# Design review: an antibody Fv against a bacterial DUF3791 domain-containing protein

The starting design is an antibody Fv whose heavy and light chains meet over a loop and short helix of a bacterial DUF3791 domain-containing protein. All structures and binding effects here are computed, not measured.

Target sequence: MNANPILLQKKYARVIEAFAQKAGLTLDNALDYFYHSEVYRLVREGVSDMHCMSDAYLADELMEEYQNG

Starting design: VH: QVQLQQSGPELVRPGASVKISCKASGYDITDDAVNWVKQRPGQGLEWIGWIYEGLGDIKYNEKFKGKATLTVDKSSSTAFMQLSSLTSEDSAVYFCATKLGGSLAYWGQGTTVTVSS VL: DIVMTQAAFSNPVTLGTSASISCRSSKSFSSSLSLRFFYWYLQRPGQSPQLLIYRASERASGVPDRFSGSGSGTDFALRISRVEAEDVGVYYCGQNLVSPYTFGTGTKLELK

A model of the two together, with the target as the first chain:
């Protein structure tokens, strides 16, 4: 991963916001959930270049994890 | 509705360069990586690389470094692939495709490049 | 690089019967994580590839339920029940777990 770190942090914020809206969570709870999620771990570790997937895709993956977990 | 519309067929001479376009509609082209795939006549699929303008990131298959150059023009919502120093080995159909849905679910129609002397 | 090998041709099938297409991978996809990034595609004559199966076994939107994917580790299969004329084409397995992303060698489905 050679992504711009500022742009990457902004991407995470957009994903967290989209997830919060889908799940009916506060931003604080959605942020806490995201940074402890498997989705975040996979993105951070560069699995499947997941950082390159859309904000909507990542929010949906996070929602699926949330519903199953 | 996500669509990828590619430029038309190209007939080019050995040693020249060609630039193929892939116009995205139905989404913001900076939202995910645009992938490029090569298919030689009667053969399988070979991944060339991706460009993700939204994070300023690019990745190439090592086999295509120096052959392919990927760019995006945000203002026209268009991804480009330039192929340089063309040989008969470069005669193929080239596809653009997105990881918008996590997989290569949305593909352009393909652009045929024919390299002939 | 992950190499995925398929037979070039399926056994020819009669319309309305079942077909099975195999894919063997040089890397094991045995974890739930790695299976998420295993796919099947159909390329009909003169067309671009179409995603059929993702996560090794899940059908993409609009794909009929007669298509099913299975397998883990190094051996994967795509099963097509009640084969129709529109199913003719070349089937590719694919992975984007690691770069370079790779596709199987392709299997052409033939009708008798």
């Amino acid at each position: 991963m050679n992504a711009n770190p500022i742009l990457l942090q902004k991407k995470y914020a957009r994903v967290i916001e989209a997830f919060a809206q889908k799940a009916g969570l506060t931003l604080d709870n959605a942020l806490d959930y995201f940074y402890h999620s498997e989705v975040y771990r996979l993105v951070r570790e560069g699995v499947s270049d997941m950082h390159c997937m859309s904000d909507a895709y990542l929010a949906d993956e996070l929602m699926e994890e949330y519903q199953n977990g | 509705q996500v669509q990828l519309q590619q430029s038309g067929p190209e007939l080019v001479r050995p040693g020249a360069s060609v630039k193929i376009s892939c116009k995205a509609s139905g989404y913001d082209i900076t939202d995910d990586a645009v992938n490029w795939v090569k298919q030689r006549p009667g053969q399988g699929l070979e991944w060339i690389g991706w460009i993700y303008e939204g994070l300023g990131d690019i990745k190439y298959n090592e086999k295509f470094k120096g052959k392919a150059t990927l760019t995006v023009d945000k203002s026209s919502s268009t991804a480009f692939m330039q192929l340089s120093s063309l040989t008969s080995e470069d005669s193929a159909v080239y596809f653009c495709a997105t990881k918008l849905g996590g997989s290569l679910a949305y593909w352009g129609q393909g652009t045929t490049v024919t390299v002939s002397s | 690089d992950i190499v995925m090998t398929q037979a070039a041709f399926s056994n020819p099938v009669t319309l309305g019967t079942s077909a099975s297409i195999s894919c063997r991978s040089s890397k094991s996809f045995s974890s739930s994580l790695s299976l998420r990034f295993f796919y099947w595609y159909l390329q009909r004559p003169g067309q671009s590839p179409q995603l059929l199966i993702y996560r090794a076994s899940e059908r993409a939107s609009g794909v009929p339920d007669r298509f099913s994917g299975s397998g883990s580790g190094t051996d994967f299969a795509l099963r097509i029940s009640r084969v129709e004329a529109e199913d003719v084409g070349v089937y590719y397995c694919g992975q984007n777990l690691v770069s370079p992303y790779t596709f199987g060698t392709g299997t052409k489905l033939e009708l008798k």

Numbering is sequential along each chain. Heavy Ala33, Trp50, Tyr52 and Lys59, with light Asn96 and Tyr101, surround target Ser48 through Cys52. Heavy CDR-H2 also reaches the target's N-terminal region, while light Arg36 and Arg55 face an acidic helix bearing target Glu61 and Glu64.

## 1. Heavy Gly102 and light Phe37

The mutant has tyrosine in place of heavy Gly102, which grazes target Met53 and Tyr57, and tryptophan in place of light Phe37, which rests against target Ser48 and Met50. Predicted binding is essentially unchanged, so the start remains the working design. The tryptophan gains target Met53 while heavy Asp32 loses it, suggesting an even trade.

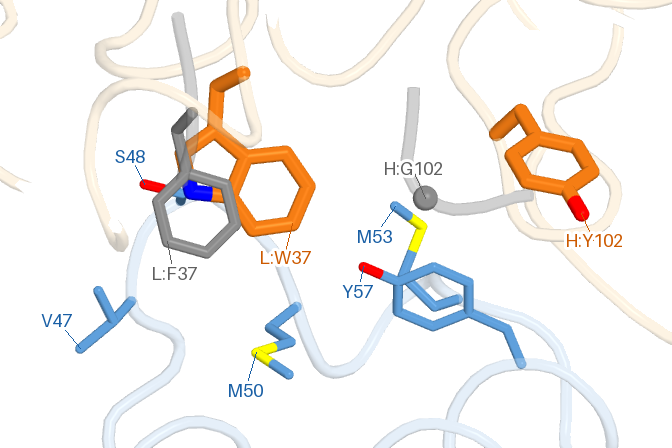
Light Phe37 to tryptophan and heavy Gly102 to tyrosine (old side chains gray, new orange), with target Ser48, Met50, Met53 and Tyr57 (blue). Only one of the repeated predictions is pictured each time, with dashes for its possible hydrogen bonds; the discussion ignores those that don't recur across predictions.

## 2. Heavy Trp50 and Leu55

Asparagine goes in place of heavy Trp50, which covers target Asp49, His51 and Cys52, and tyrosine in place of heavy Leu55, nestled against target Leu7, Leu8 and Lys11. The calculation strongly disfavors the pair. No reliable binding geometry emerges; lost aromatic surface or crowding by tyrosine could be responsible.

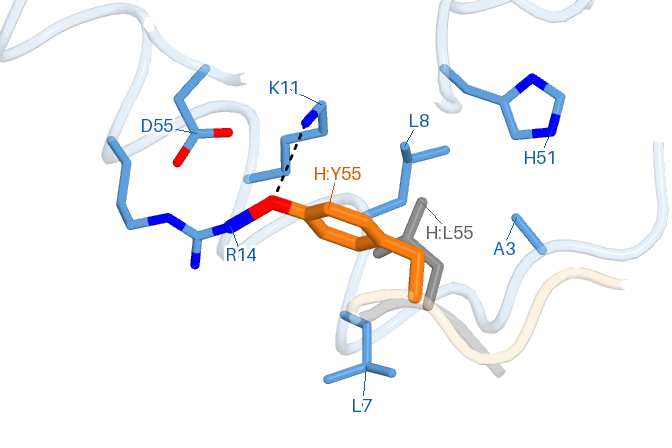
Heavy Leu55 to tyrosine, with target Leu7, Leu8, Lys11 and His51.

## 3. Heavy Asp57 and light Leu33

Heavy Asp57 hydrogen-bonds to target His51 and the Asn2 backbone, and light Leu33 touches target Leu42. Tyrosine in place of Asp57 with valine in place of Leu33 is predicted to diminish binding sharply. The Fv cannot be placed with confidence, perhaps because tyrosine cannot reproduce the compact carboxylate's bonds.

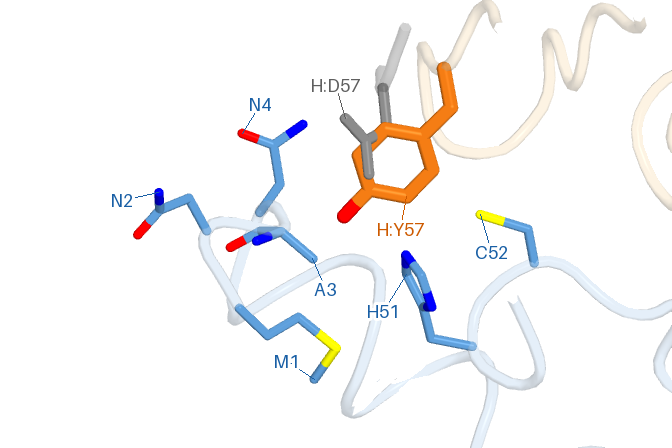
Heavy Asp57 to tyrosine, beside target Asn2, Ala3 and His51.

## 4. Heavy Gly102

Glutamate in place of heavy Gly102, at the edge of target Met53 and Tyr57, is computed to be neutral and is not kept. It contacts both and hydrogen-bonds to Tyr57, but rearranged bonds around target Ser48 may offset that gain.

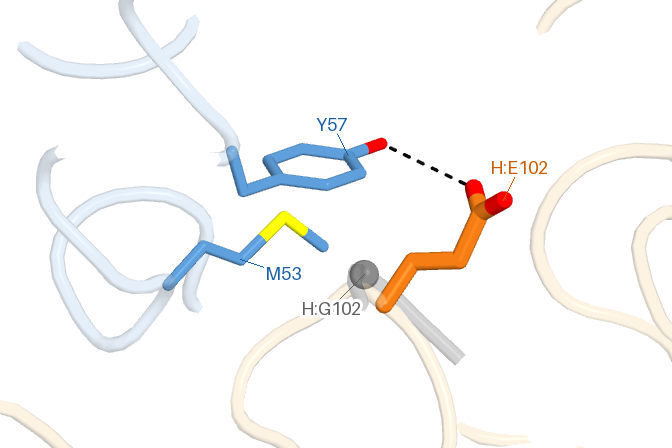
Heavy Gly102 to glutamate, with target Met53 and Tyr57.

## 5. Heavy Lys99 and light Asn96

Tyrosine goes in place of heavy Lys99 and phenylalanine in place of light Asn96. Both original residues hydrogen-bond to target Ser48, and the lysine also touches Met53. The pair is predicted to stabilize the complex and becomes the working design. Tyr99 lies against target Cys52, while Phe96 retains the backbone bond to Ser48. Aromatic rings may suit this central site better than groups that must shed water, though neither mutation is isolated.

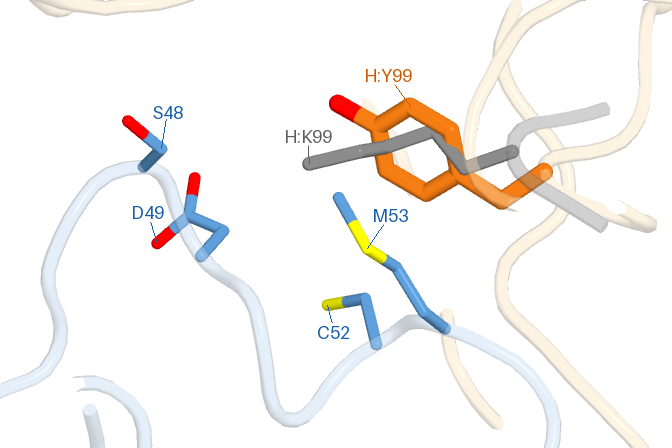
Heavy Lys99 to tyrosine, among target Ser48, Asp49, Cys52 and Met53.

## 6. Light Arg55 and Phe96

This mutant carries tyrosine in place of light Arg55, salt-bridged to target Glu61 and Glu64, and glutamine in place of light Phe96, whose backbone bonds to target Ser48. It is computed to be unfavorable. Tyrosine hydrogen-bonds to target Tyr57 and Glu61 but offers no countercharge, and glutamine hardly reaches Ser48. Either loss could matter.

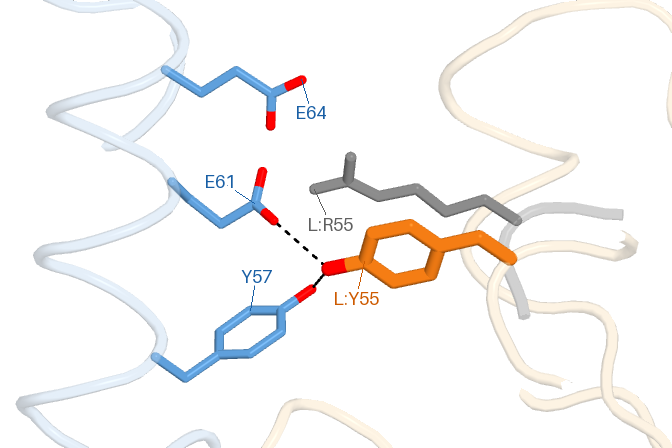
Light Arg55 to tyrosine, facing target Tyr57, Glu61 and Glu64.

## 7. Heavy Leu55 and Gly56

Heavy Leu55 contacts target Ala3, Leu7, Leu8, Lys11 and His51, while heavy Gly56 skims Asn2 and Leu7. Alanine in place of Leu55 with aspartate in place of Gly56 is predicted to boost binding, and both are carried forward. Alanine keeps Leu8 and a backbone bond to target Asn4, and aspartate meets Leu7. The reduced packing does not readily explain the gain.

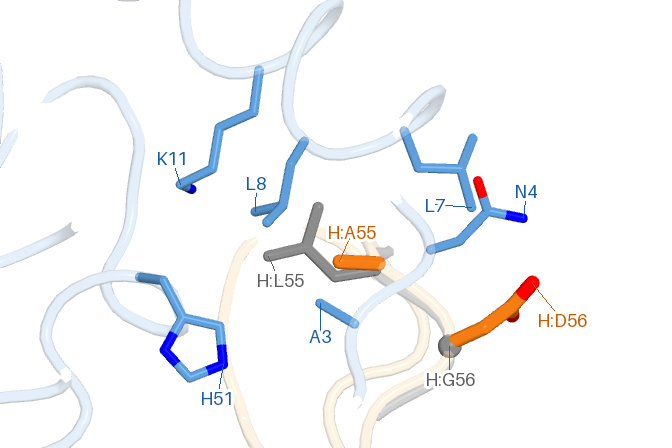
Heavy Leu55 to alanine and Gly56 to aspartate, with target Asn4, Leu7 and Leu8.

## 8. Light Leu35

Lysine goes in place of light Leu35, which has no consistent target contact. The calculation is indifferent, and leucine stays. Lysine finds no steady partner either, so this position probably lies outside the interface.

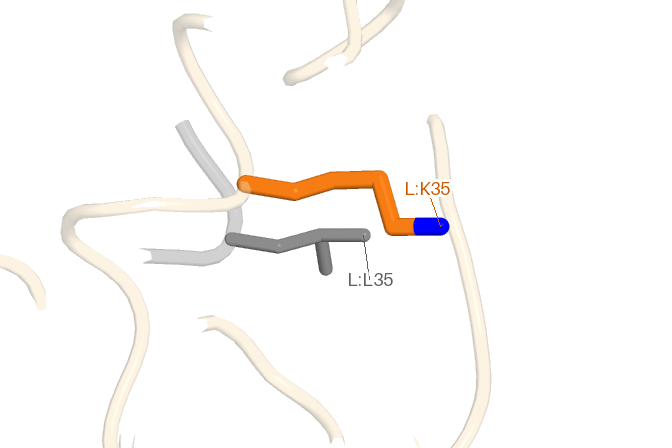
Light Leu35 to lysine, with no target residue near enough to draw.

## 9. Heavy Gly102 and light Tyr101

The mutations are methionine in place of heavy Gly102, near target Met53 and Tyr57, and threonine in place of light Tyr101, which hydrogen-bonds to target Asp49. Together they are predicted to destabilize the complex. Methionine only brushes Tyr57, and threonine appears too short to reach Asp49, making that lost bond the likelier cause.

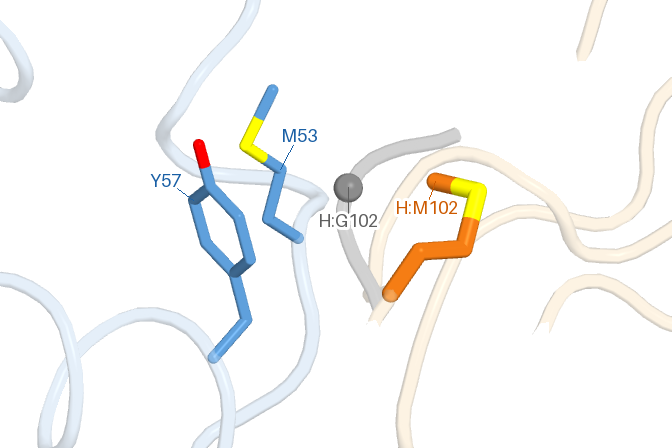
Heavy Gly102 to methionine, beside target Met53 and Tyr57.

## 10. Heavy Ala33 and light Arg36

Heavy Ala33 bonds backbone to backbone with target Cys52, and light Arg36 now pairs with target Glu61 and Glu64. Phenylalanine in place of Ala33 with histidine in place of Arg36 is computed to be highly unfavorable. No dependable arrangement results; the close backbone approach probably leaves no room for a ring.

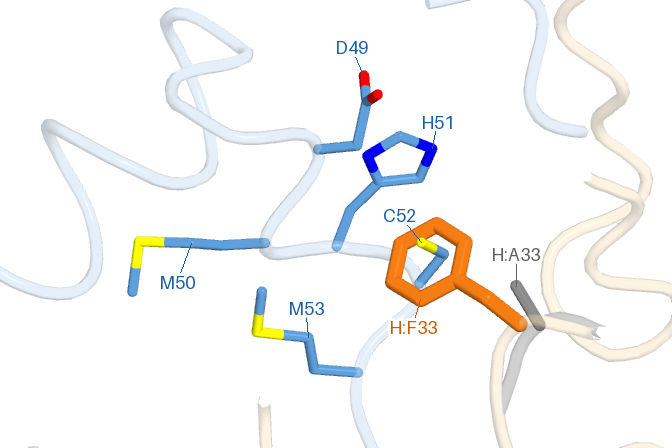
Heavy Ala33 to phenylalanine, overlaid on the earlier pose with target Asp49 through Met53.

## 11. Heavy Gly101 and light Arg36

Asparagine in place of heavy Gly101, which grazes target Ser54 and Tyr57, accompanies histidine in place of the salt-bridging light Arg36. Predicted binding holds level, and neither is kept. Asparagine just reaches Tyr57, and histidine only skims target Glu61. These salt bridges thus seem dispensable, pointing to heavy Phe33 as the previous mutant's main problem.

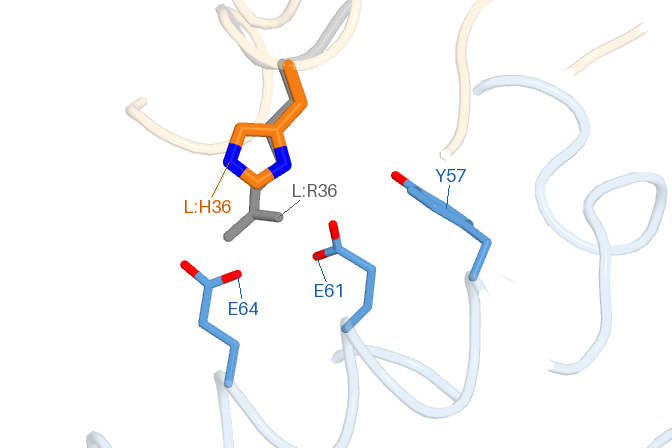
Light Arg36 to histidine, with target Tyr57, Glu61 and Glu64.

## 12. Heavy Trp50 and Ala55

Phenylalanine goes in place of heavy Trp50, which hydrogen-bonds to target Asp49, and leucine in place of heavy Ala55, beside target Asn4 and Leu8. The mutant is disfavored by the calculation. Phenylalanine, lacking the indole NH, loses that bond and also its contact with target His51. Leucine regains its old contacts, but heavy Asp56 leaves target Leu7, so either mutation may contribute.

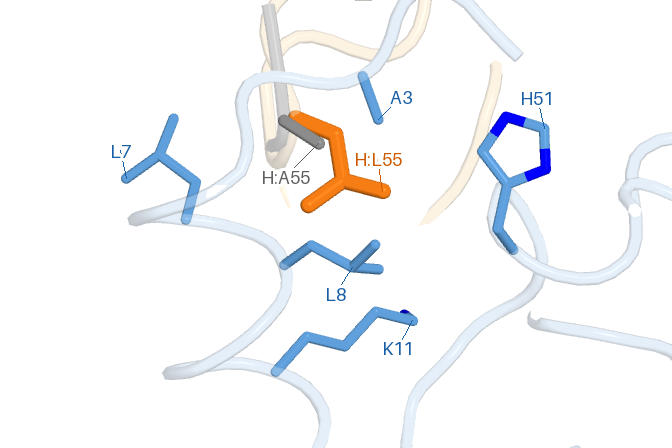
Heavy Ala55 to leucine, among target Ala3, Leu7, Leu8, Lys11 and His51.

## 13. Heavy Asp32 and light Phe96

Here asparagine stands in place of heavy Asp32, against target Met53 and Ser54, and valine in place of light Phe96, bonded to target Ser48. The computed effect is negligible, and the working design stands. Asparagine keeps Met53 and valine keeps the backbone bond, suggesting light position 96 does not require a ring.

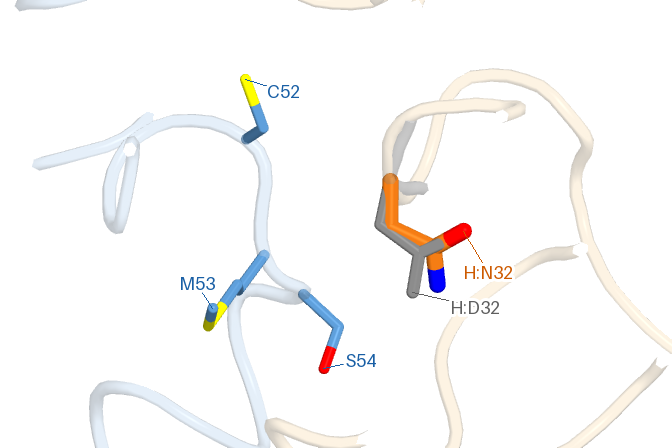
Heavy Asp32 to asparagine, with target Cys52, Met53 and Ser54.

## 14. Heavy Tyr52 and light Arg36

Heavy Tyr52 hydrogen-bonds to target Lys11 and lies against His51 and Cys52, while light Arg36 pairs with the target glutamates. Tryptophan in place of Tyr52 with tyrosine in place of Arg36 is predicted to diminish binding. The Lys11 bond and salt bridges disappear, and tryptophan reaches target Leu8 as heavy Ala55 and Asp56 lose packing. Since light position 36 tolerates histidine, the bulky tryptophan is the stronger suspect.

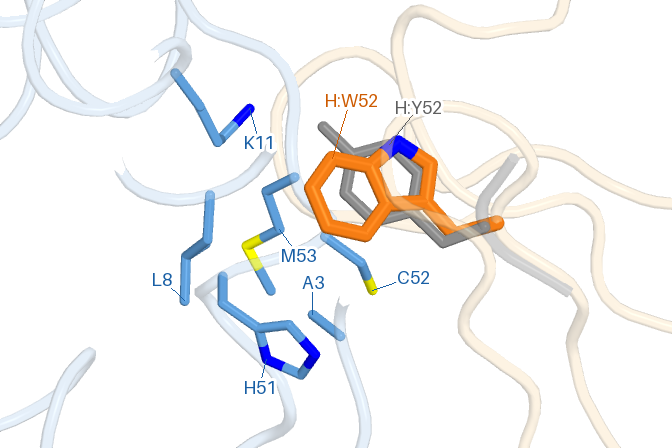
Heavy Tyr52 to tryptophan, near target Leu8, Lys11, His51 and Cys52.

## 15. Heavy Ala33 and light Tyr101

Tryptophan goes in place of heavy Ala33, against target Cys52, and glutamine in place of light Tyr101, a partner of target Asp49. This is predicted to destabilize the complex severely, leaving no trustworthy model of the contacts. Crowding at Cys52 is again plausible, possibly compounded by losing the Asp49 bond.

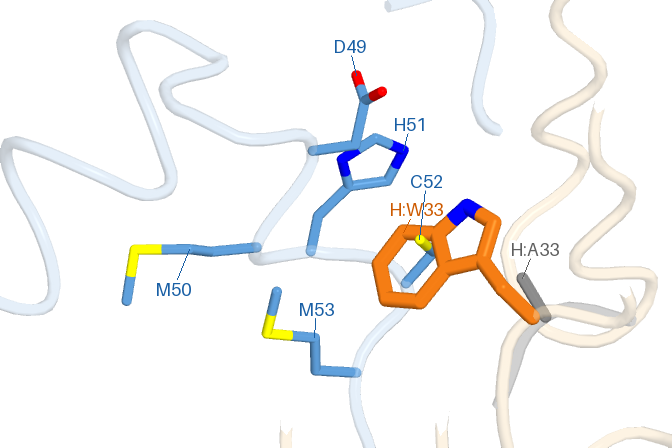
Heavy Ala33 to tryptophan, overlaid on the earlier pose with target Asp49 through Met53.

## 16. Heavy Asp32

Glutamine in place of heavy Asp32, which touches target Met53 and Ser54, is favored by the calculation and joins the working design. Its partners stay the same, but light Arg36 gains a hydrogen bond to target Tyr57, and light Leu97 a backbone bond to Ser48. Light Phe37 trades the target methionines for Val47. Because asparagine brings no gain alongside light Val96, length may matter more than removing charge.

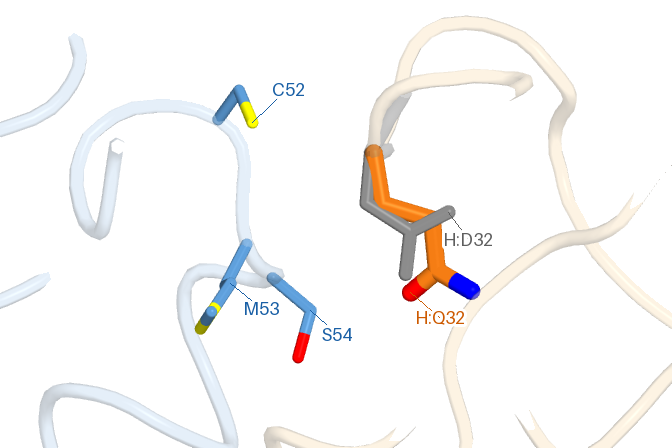
Heavy Asp32 to glutamine, with target Cys52, Met53 and Ser54.

## 17. Heavy Trp50 and Lys59

Serine in place of heavy Trp50 and tyrosine in place of heavy Lys59 alter a hydrogen-bond donor and a salt-bridge partner of target Asp49. The result is computed to be very unfavorable. The binding geometry is uncertain, but Asp49 probably loses both its cover and its countercharge.

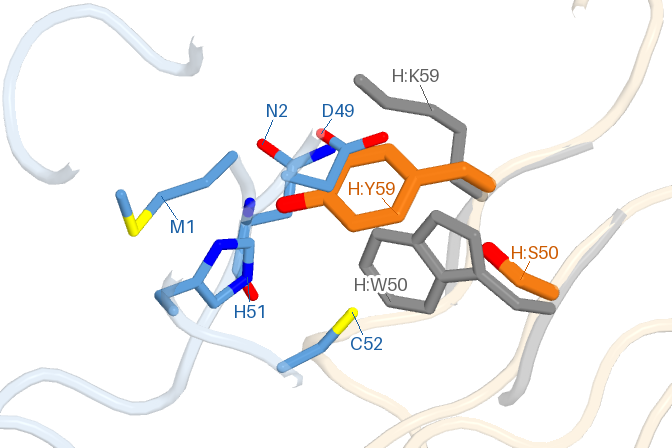
Heavy Trp50 to serine and Lys59 to tyrosine, overlaid on the earlier pose with target Asp49, His51 and Cys52.

## The best design and what the target favors

Mutant 16 is the best overall, with a confidently modelled interface and far better predicted binding than the start. It carries heavy Gln32, Ala55, Asp56 and Tyr99, plus light Phe96.

Final design: VH: QVQLQQSGPELVRPGASVKISCKASGYDITDQAVNWVKQRPGQGLEWIGWIYEGADDIKYNEKFKGKATLTVDKSSSTAFMQLSSLTSEDSAVYFCATYLGGSLAYWGQGTTVTVSS VL: DIVMTQAAFSNPVTLGTSASISCRSSKSFSSSLSLRFFYWYLQRPGQSPQLLIYRASERASGVPDRFSGSGSGTDFALRISRVEAEDVGVYYCGQFLVSPYTFGTGTKLELK

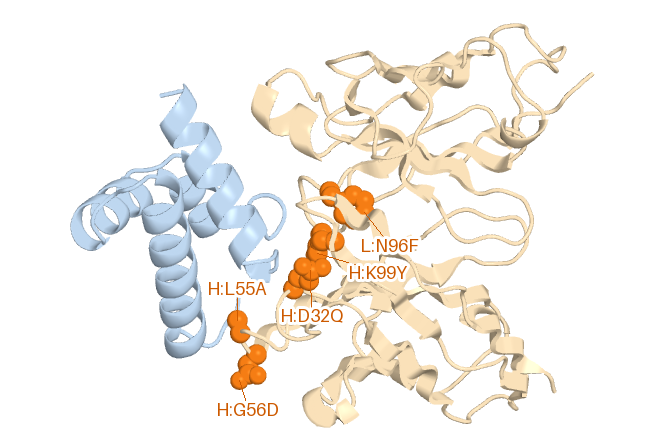
The final complex, with target pale blue, binder pale orange and side chains that differ from the start as orange spheres.

The predictions favor a close fit around target Ser48 through Met53: a small heavy Ala33, aromatic hydrogen-bonding residues at heavy Trp50, heavy Tyr52 and light Tyr101, and positive heavy Lys59 beside target Asp49. On the flanks, they favor acidic heavy Asp57 near the target's N-terminus and basic light Arg55 at the acidic helix. They also prefer heavy Gln32, heavy Ala55 with Asp56, and heavy Tyr99 with a hydrophobic residue at light 96. Except for Gln32, these preferences rest on paired mutations.

Light positions 35 and 36 and heavy 101 and 102 show no predicted gain from the substitutions tried. The calculations argue against bulk at heavy 33, a small residue at heavy 50, and removing the polar partners of target Asp49.